# Designing a nanobody against a DUF4382 protein: a worked series of substitutions

## The two chains

The target is a DUF4382 domain-containing protein from Myxococcota, and the sequence shown may be only one domain of it. The binder is a nanobody, a single antibody domain that mostly meets its target through three loops, CDR1 to CDR3. Residues are numbered sequentially along each chain, not by an antibody scheme.

Target sequence: MRVFPRPLAAALAGTIGLLAVGCEEGDPASVRLNVVFPSTALAIASEEVRFIVYDDPEPGACQRIYLKRITNQTNLPPVVLESRLVPMCDLALGRGSPLELPLGKYSILAVALRGKEDLLVGCSDVALSSEGGDVFVNLALPGATPVPPLSNCLSLTEACTNPDACR

Starting binder sequence: QVQLVESGGGLVQAGGSLRLSCAASGFIVRPALSRWYRQAPGKEREWVAAISSGDGYTYYADSVKGRFTISRDNAKNTVYLQMNSLKPEDTAVYYCNVLRQISLNVAKAYWGQGTQVTVSA

Modelled complex:
């Protein structure tokens, strides 16, 4: 039983529908999800990040997903995967959020949280190939901006390796 | 072992209908995202329709909205694509696809081998 949609092999095959020929698991892309915080202060105000991977193959998908999310619409595309809550400091220290996803096109929404509140939101449309790699989602405030508290830390690395000094 | 077996393809005149089936074994389809794709000769494979895990919301490509319906029969562990008002541009090999989140950081896709649909003018 064979599944043809592997980009290195199956995209070339083409074609013949035979009765009762099954599927196989393909090689997933190994990716590492990262975020770009708009400022050190907003990163420190964030506690955790959640990633949501959507299966939306149409052009401009992130623009629609972002808008639907911030206007609380219920007609979002199908979810492929929802990550654990990732501590902000794992991302700031370069650890990323590793995922294994089938090859294809995705929209990756990142939500930075403080407590139960969404603080920052971003979305990135990606096409995953067999090489994998890093994906960066730029986070932004979704609308009018509360000013976060000032911090004594000058960098995310300092905030995450010496948090008592930043308080 | 996971298997997806498509059936129901064939030759049909424009304006006609076909119903494709995708029978799954080795896993339960209800908690997975089920999709149909198609690939015409010389073209990239394109997404056609999806039915979400659990709640069964349905999603369609613009080119097929109002003509095609995806559904799922959980008792038979089978996903269907009802294709109405068929056009020659619907001619393609149709693939069933199932995508499962198998852990907090891993999703896997499974593909059937495809079934040919040919729509004559």
């Amino acid at each position: 039983m064979r599944v043809f949609p592997r980009p290195l092999a199956a995209a070339l095959a083409g074609t013949i529908g035979l009765l009762a020929v099954g599927c196989e698991e393909g090689d997933p892309a190994s990716v590492r999800l990262n975020v770009v915080f708009p400022s050190t202060a907003l990163a420190i105000a964030s506690e955790e990040v959640r990633f949501i991977v959507y299966d939306d193959p149409e052009p401009g998908a992130c623009q629609r997903i972002y808008l639907k999310r911030i206007t609380n619409q219920t007609n979002l595309p199908p979810v492929v995967l929802e990550s654990r809550l990732v501590p902000m400091c794992d991302l700031a220290l370069g650890r990323g959020s590793p995922l294994e996803l089938p090859l294809g096109k995705y929209s990756i929404l990142a939500v930075a949280l403080r407590g139960k509140e969404d603080l920052l939101v971003g979305c990135s449309d990606v096409a995953l190939s067999s090489e994998g790699g890093d994906v960066f989602v730029n986070l932004a405030l979704p609308g009018a901006t509360p000013v976060p508290p000032l911090s004594n830390c000058l960098s995310l690395t300092e905030a995450c390796t010496n948090p008592d000094a930043c308080r | 072992q996971v298997q997806l077996v498509e059936s129901g393809g064939g030759l049909v005149q424009a304006g006609g209908s076909l119903r494709l089936s995708c029978a799954a074994s080795g896993f339960i389809v209800r908690p997975a995202l089920s999709r149909w794709y198609r690939q015409a000769p010389g073209k990239e494979r394109e997404w056609v329709a999806a039915i979400s895990s659990g709640d069964g919301y349905t999603y369609y490509a613009d080119s097929v909205k109002g003509r095609f319906t995806i559904s799922r029969d959980n008792a038979k562990n089978t996903v269907y694509l009802q294709m109405n008002s068929l056009k020659p541009e619907d001619t393609a090999v149709y693939y069933c696809n199932v995508l499962r989140q198998i852990s907090l950081n891993v999703a896997k896709a499974y593909w059937g081998q495809g079934t040919q649909v040919t729509v004559s003018a």

Structures and outcomes alike are computed, not measured: a model predicts each interface and scores it, and the changes in binding are read from those scores.

## The site

The modelled site combines target strands, including Asp55, Val80, Leu81 and Glu100, with loops rich in proline, including Pro57, Pro77, Pro78 and Pro102. In the starting design, binder Arg35 (CDR1) forms a salt bridge with target Asp55, while Leu33 (CDR1) and Tyr59 (CDR2) rest against target Pro78. In CDR3, Asn105 and Ala107 make backbone-to-backbone hydrogen bonds with target Glu100, and Lys108 pairs with target Glu25.

Each mutant below starts from the best design so far and is compared with it.

## Arg35 to Ser, Val106 to Gly, Ala109 to Pro, Tyr110 to Phe

This mutant changes one CDR1 residue and three in CDR3. It is predicted to bind far more weakly, so the starting design stays the best. Arg35 had paired with target Asp55, and Val106, Ala109 and Tyr110 had touched target Glu100, Pro102 and Glu25. None of the four replacements has a reliably modelled contact. Serine cannot replace arginine's charge, which probably contributes, but the four effects cannot be separated.

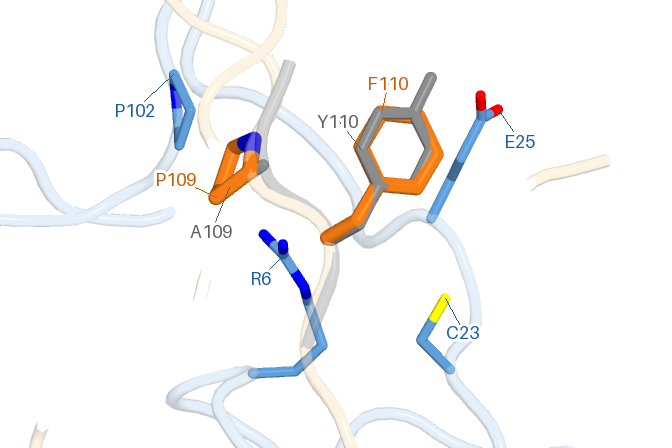
Ala109 to Pro and Tyr110 to Phe, laid onto the earlier design's pose, near target Cys23, Glu25 and Pro102; the old side chain is gray, the new one orange and the target blue. Dashes in these pictures mark polar contacts in a single prediction; the text goes by what most predictions agree on, which may be fewer bonds.

## Leu33 to Phe, Tyr110 to Leu

With a larger CDR1 side chain and a smaller CDR3 one, the modelled interface deteriorates, and the starting design is kept. Leu33 had lain against target Pro78 and Tyr110 against target Glu25; neither new residue is placed with confidence. Phenylalanine may be too bulky beside Pro78, though the change at 110 could equally be responsible.

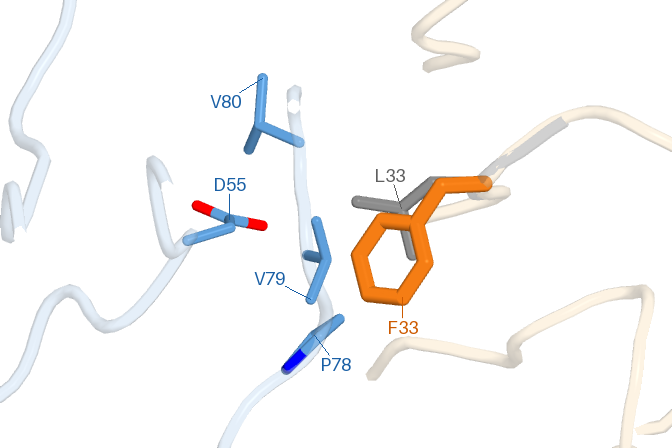
Leu33 to Phe, laid onto the earlier design's pose, near target Asp55, Pro78 and Val80.

## Tyr59 to Gly, Tyr110 to Asn

Here CDR2 loses an aromatic ring and so does CDR3. Computed binding goes down, and the starting design remains the reference. Tyr59 had covered target Pro77 and Pro78, and Tyr110 had touched target Glu25. Glycine has no side chain with which to cover the prolines, a likely part of the loss, but the pair is not separated.

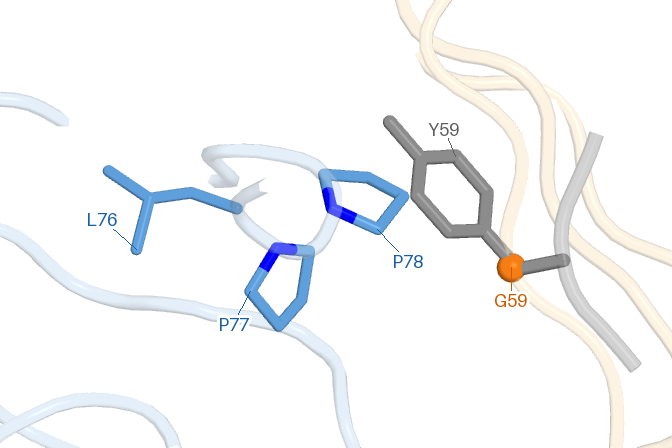
Tyr59 to Gly near target Leu76, Pro77 and Pro78.

## Leu33 to Val, Ala109 to Gln

Position 33 gets a slightly smaller hydrophobic residue, and position 109 a longer polar one. Predicted binding is stronger, and both substitutions are carried forward. Val33 still packs against target Pro78, and Gln109 still meets target Pro102. Asn105 loses its side-chain hydrogen bond to the backbone of target Pro98. The listed contacts therefore don't explain the gain, nor show which substitution matters more.

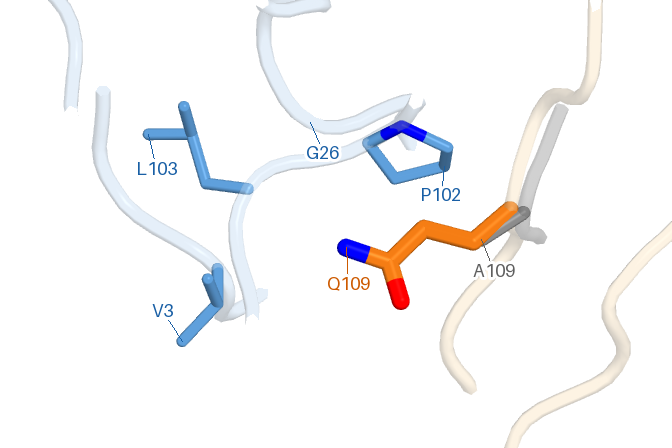
Ala109 to Gln near target Pro102 and Leu103.

## Val33 to Thr

This single substitution swaps a methyl group for a hydroxyl at nearly constant size. Computed binding is essentially unchanged, and Val33 is retained. Both residues pack against target Pro78, which suggests that size matters more here than a modest change in polarity.

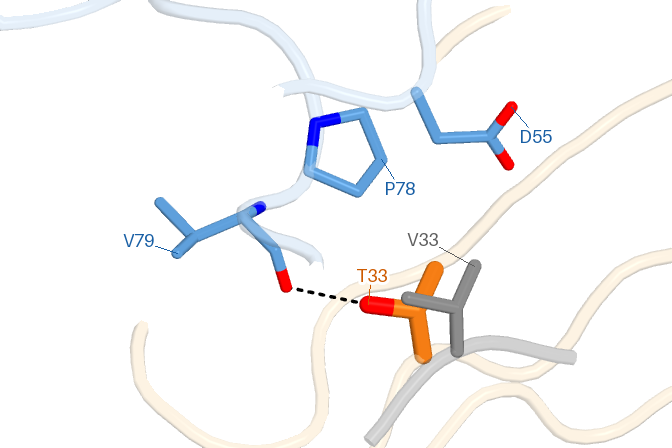
Val33 to Thr near target Asp55, Pro78 and Val79.

## Tyr59 to Phe, Ser103 to Arg

Tyrosine loses its hydroxyl in CDR2, and a positive charge enters CDR3. The modelled interface neither improves nor deteriorates appreciably, so neither substitution is kept. Tyr59 had hydrogen-bonded to the backbone of target Asn75 and Leu76; Phe59 gives that up but still covers Pro77 and Pro78. The ring may do most of the work. Position 103 has no steady target contact before or after.

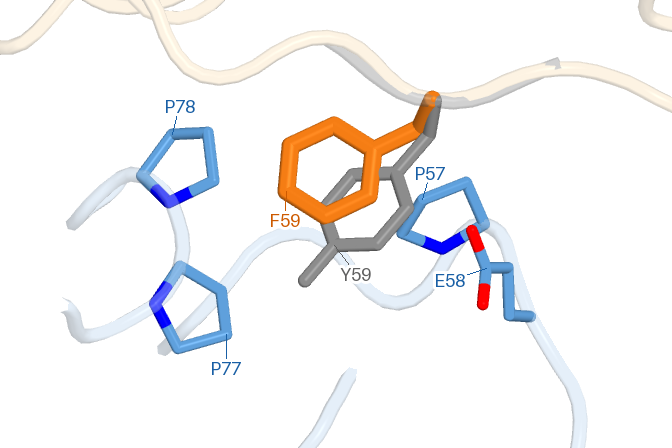
Tyr59 to Phe, with the old binder laid onto the new pose, near target Pro57, Pro77 and Pro78.

## Tyr57 to Asn

This CDR2 mutant is predicted to bind about as tightly as the best design so far, which stays as it was. Tyr57 only grazes target Thr74 and Asn75, and Asn57 has no steady contact. With so little contact to lose, a small effect is unsurprising.

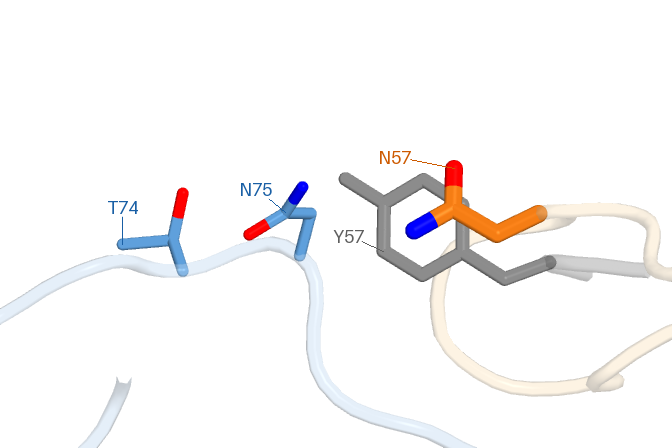
Tyr57 to Asn near target Thr74 and Asn75.

## Tyr59 to Glu, Lys108 to Tyr

A negative charge replaces an aromatic ring in CDR2, and an aromatic ring replaces a positive charge in CDR3. Predicted binding is far weaker, and the mutant is dropped. Tyr59 had engaged the Leu76 to Pro78 stretch of the target, and Lys108 had paired with target Glu25; neither replacement is placed reliably. A charged glutamate probably suits the greasy prolines poorly, but the loss of lysine's charge may also count.

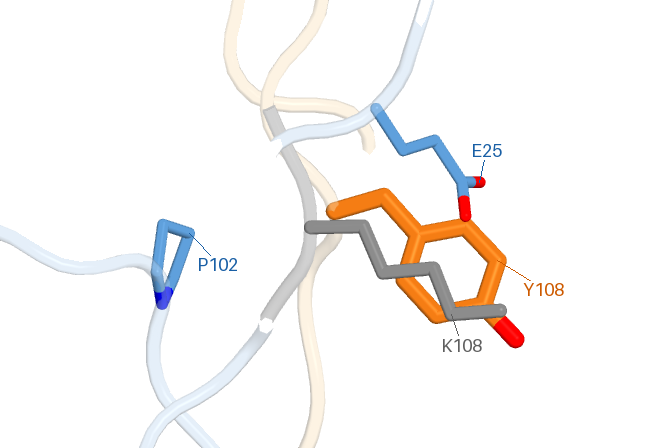
Lys108 to Tyr, laid onto the earlier design's pose, near target Glu25 and Pro102.

## Ala107 to Val

In the middle of CDR3, one small hydrophobic residue gives way to a larger one. The modelled interface improves, and Val107 joins the best design so far. The backbone hydrogen bonding with target Glu100 persists, while the side chain now packs against target Val80, Leu81, Leu101 and Pro102. The added hydrophobic contact is the likely reason, and here the substitution stands alone.

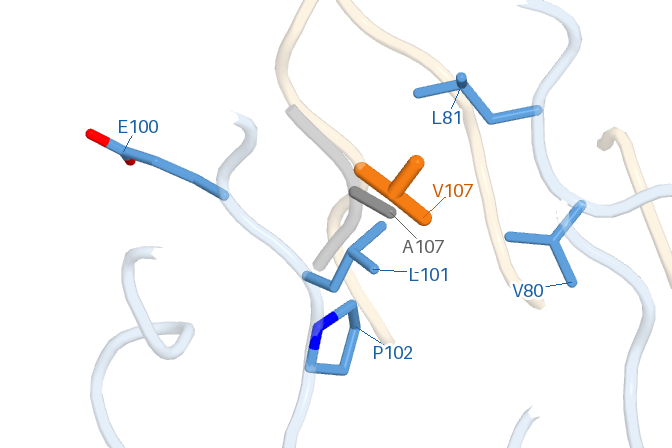
Ala107 to Val near target Val80, Leu81, Glu100, Leu101 and Pro102.

## Arg35 to Tyr, Ala50 to Phe, Leu104 to Met

This mutant touches all three loops. It is predicted to bind more weakly, and the best design so far is unchanged. Tyr35 keeps a hydrogen bond to target Asp55 but not the salt bridge. Phe50 gains packing on target Pro57 and Pro78, and Met104 on Ser83 and Arg84. Losing the charge pair may outweigh those gains, though the three effects are not isolated.

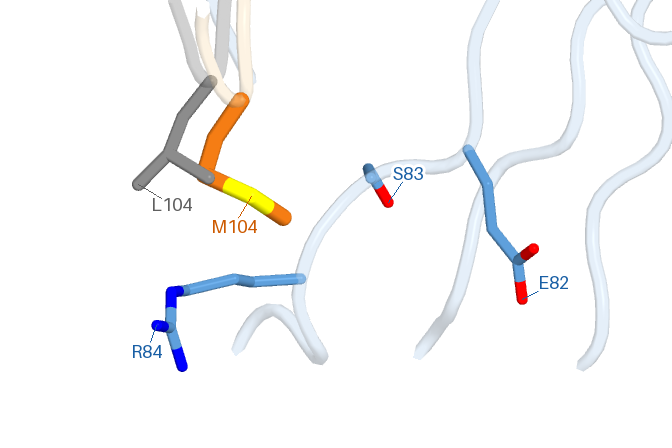
Leu104 to Met near target Glu82, Ser83 and Arg84.

## Lys108 to Arg

One basic residue replaces another in CDR3. Computed binding holds level, and Lys108 stays for now. Lysine lightly touches target Pro102 in this model; arginine lightly touches Pro102 and Glu25. The preserved positive charge fits the lack of change.

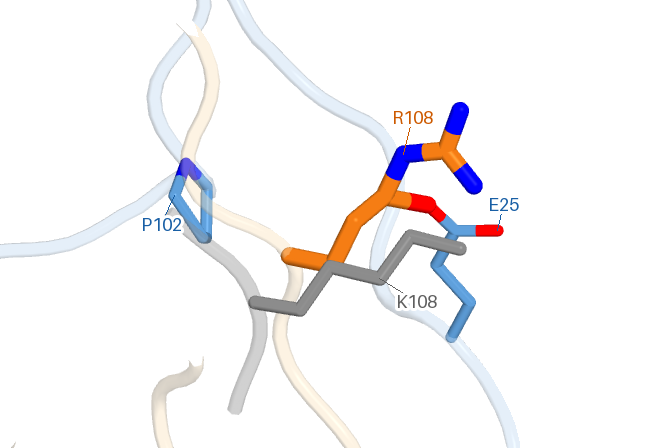
Lys108 to Arg near target Glu25 and Pro102.

## Tyr59 to Phe, Leu104 to Asp

Phe59 returns, now with an acidic residue in CDR3. Computed binding goes up, and both substitutions are carried forward. Phe59 packs on target Leu76, Pro77 and Pro78, replacing tyrosine's packing on Pro57 and hydrogen bond to Arg64. Asp104 forms a salt bridge with target Arg84, where leucine made only slight contact. That opposite-charge pairing is a plausible source of the gain, but the mutant does not isolate it.

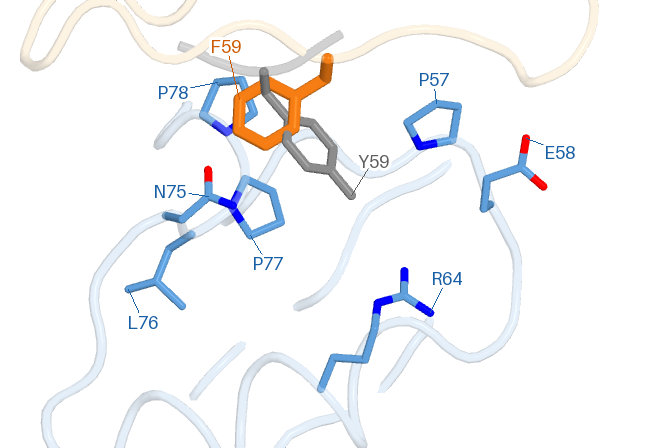
Tyr59 to Phe near target Pro57, Arg64, Leu76, Pro77 and Pro78.

## Arg30 to Ser, Ala50 to Thr, Asn105 to Thr, Lys108 to Arg

Four substitutions are spread over the three loops. The mutant is predicted to bind more tightly and becomes the best design so far. Thr50 now packs on target Pro78. Thr105 keeps its contact with Leu99 and its backbone bonding with Glu100, but loses asparagine's hydrogen bond to the backbone of Pro98. Arg108 pairs with target Glu100 instead of Glu25, and position 30 has no steady contact either way. The extra packing at 50 may help; no single change can be credited.

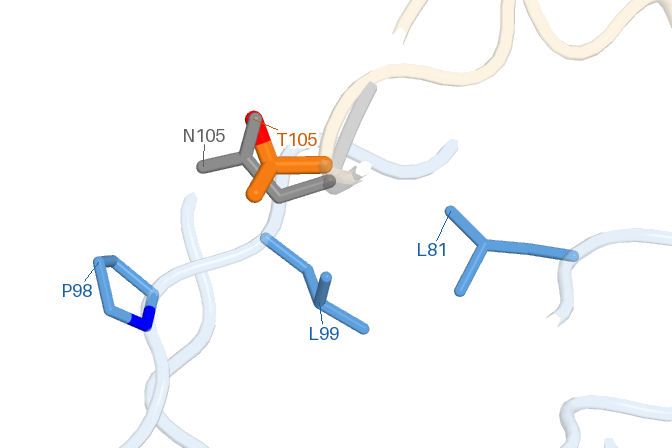
Asn105 to Thr near target Leu81, Pro98 and Leu99.

## Val106 to Thr

This CDR3 mutant shows no meaningful change in predicted binding, so Val106 remains. Both side chains pack against target Glu100. Their similar size probably explains why they are interchangeable.

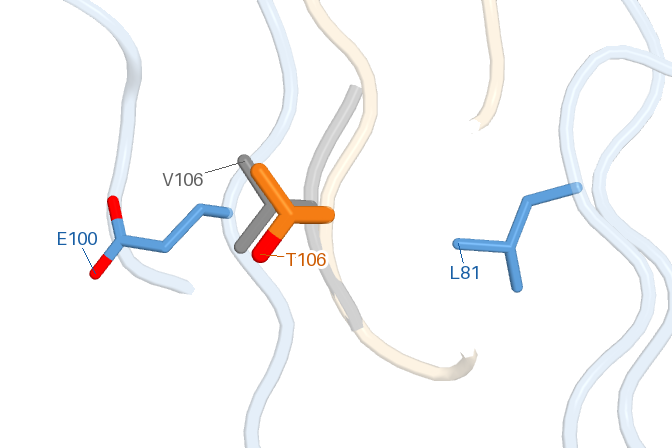
Val106 to Thr near target Leu81 and Glu100.

## Ser53 to Thr, Gln101 to Val, Asp104 to Tyr, Val107 to Leu

One CDR2 and three CDR3 residues change together. The modelled interface deteriorates severely, and none is kept. Val101 loses glutamine's packing on target Leu81 and its hydrogen bond to the backbone of Glu82. Tyr104 packs on target Arg84 without aspartate's negative charge, Leu107 no longer reaches Leu81, and binder Leu99 loses Pro102. The lost polar and charged groups probably contribute, in unknown shares.

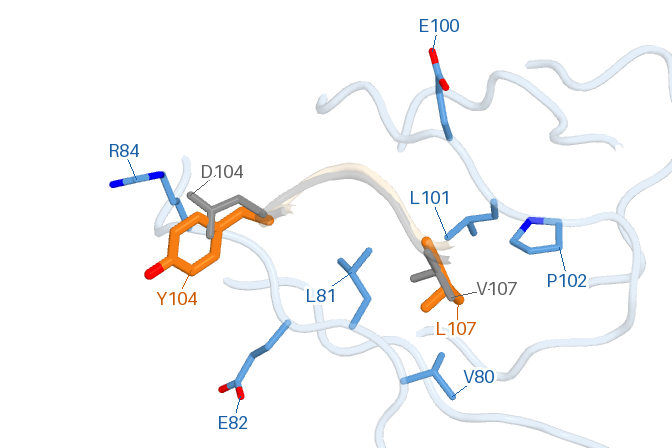
Val107 to Leu and Asp104 to Tyr near target Val80, Leu81, Arg84, Glu100 and Pro102.

## Pro31 to Glu, Thr105 to Trp, Val106 to Thr

An acidic residue enters CDR1, and a large aromatic one enters CDR3 beside Thr106. Predicted binding is stronger, and all three substitutions are adopted. Trp105 packs on target Phe51, Ser83, Val86 and Ser97 while keeping the backbone bonding with Glu100. Thr106 still meets Glu100, and Glu31 has no steady contact. Tryptophan's broad new contact is the likeliest contributor, though it is not tested alone.

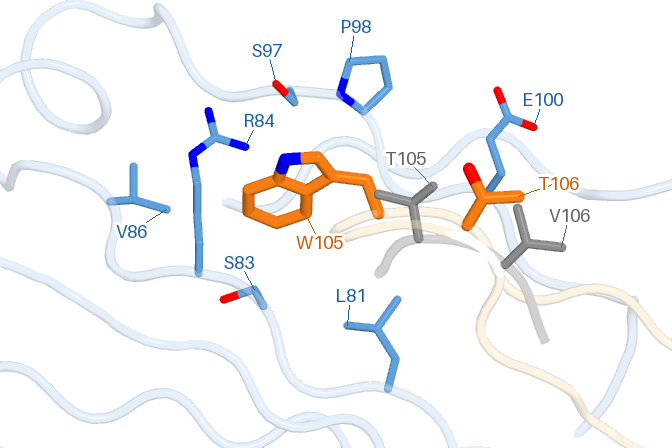
Thr105 to Trp and Val106 to Thr near target Ser83, Val86, Ser97 and Glu100.

## Arg35 to Lys, Phe59 to Leu

The CDR1 charge is preserved, and the CDR2 ring becomes a branched aliphatic chain. Computed binding stays about the same, and the best design so far stands. Lys35 still forms a salt bridge with target Asp55, and Leu59 packs on Pro78 but no longer on Pro77. Retained charge and hydrophobicity may account for the small effect.

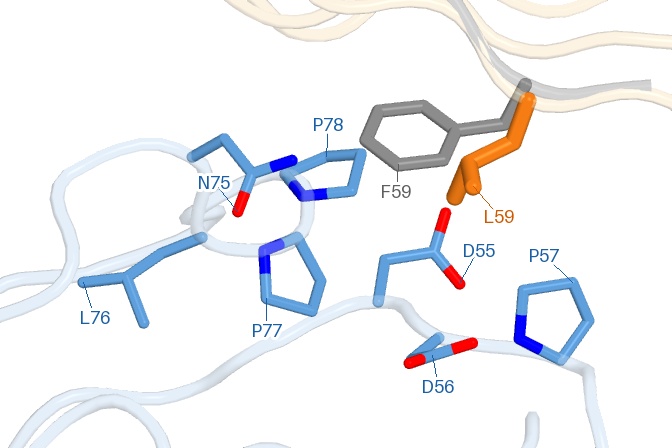
Phe59 to Leu near target Asp55, Pro57, Pro77 and Pro78.

## The overall best design

The best design overall is the mutant that brought in Glu31, Trp105 and Thr106. It is predicted to bind far more tightly than the starting design, with a confidently modelled interface.

Final binder sequence: QVQLVESGGGLVQAGGSLRLSCAASGFIVSEAVSRWYRQAPGKEREWVATISSGDGYTFYADSVKGRFTISRDNAKNTVYLQMNSLKPEDTAVYYCNVLRQISDWTVRQYWGQGTQVTVSA

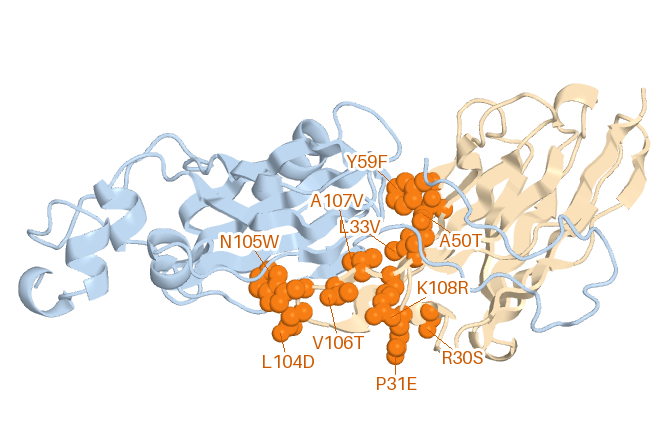
The whole final complex, with the target pale blue, the binder pale orange and the side chains that differ from the start shown as orange spheres.

## What this target wants from a binder

The predictions favor a positive charge at binder position 35, facing target Asp55. Arginine serves, and lysine does about as well in a paired test; mutants with serine or tyrosine there fare worse, always in company.

Around target Pro77 and Pro78, they favor hydrophobic cover: phenylalanine, tyrosine or leucine at 59, and compact valine or threonine at 33. Glycine or glutamate at 59 and phenylalanine at 33 appear only in weaker mutants, each alongside another change.

CDR3 carries much of the interface. Valine at 107 has the clearest support, because it is tested alone. Aspartate at 104, facing target Arg84, and tryptophan at 105, near Phe51 and Val86, come with predicted gains in mixed mutants. Gln101 is worth keeping for its contacts with Leu81 and Glu82, although its replacement is tested only among other changes. Valine and threonine are interchangeable at 106, as are lysine and arginine at 108.

What to avoid follows with less certainty: removing charges that face an opposite charge, placing a charge against the prolines, or putting proline at 109, where glutamine is accepted. Tyr110 also deserves caution, since all three mutants that change it are predicted to bind more weakly, but never with that change alone.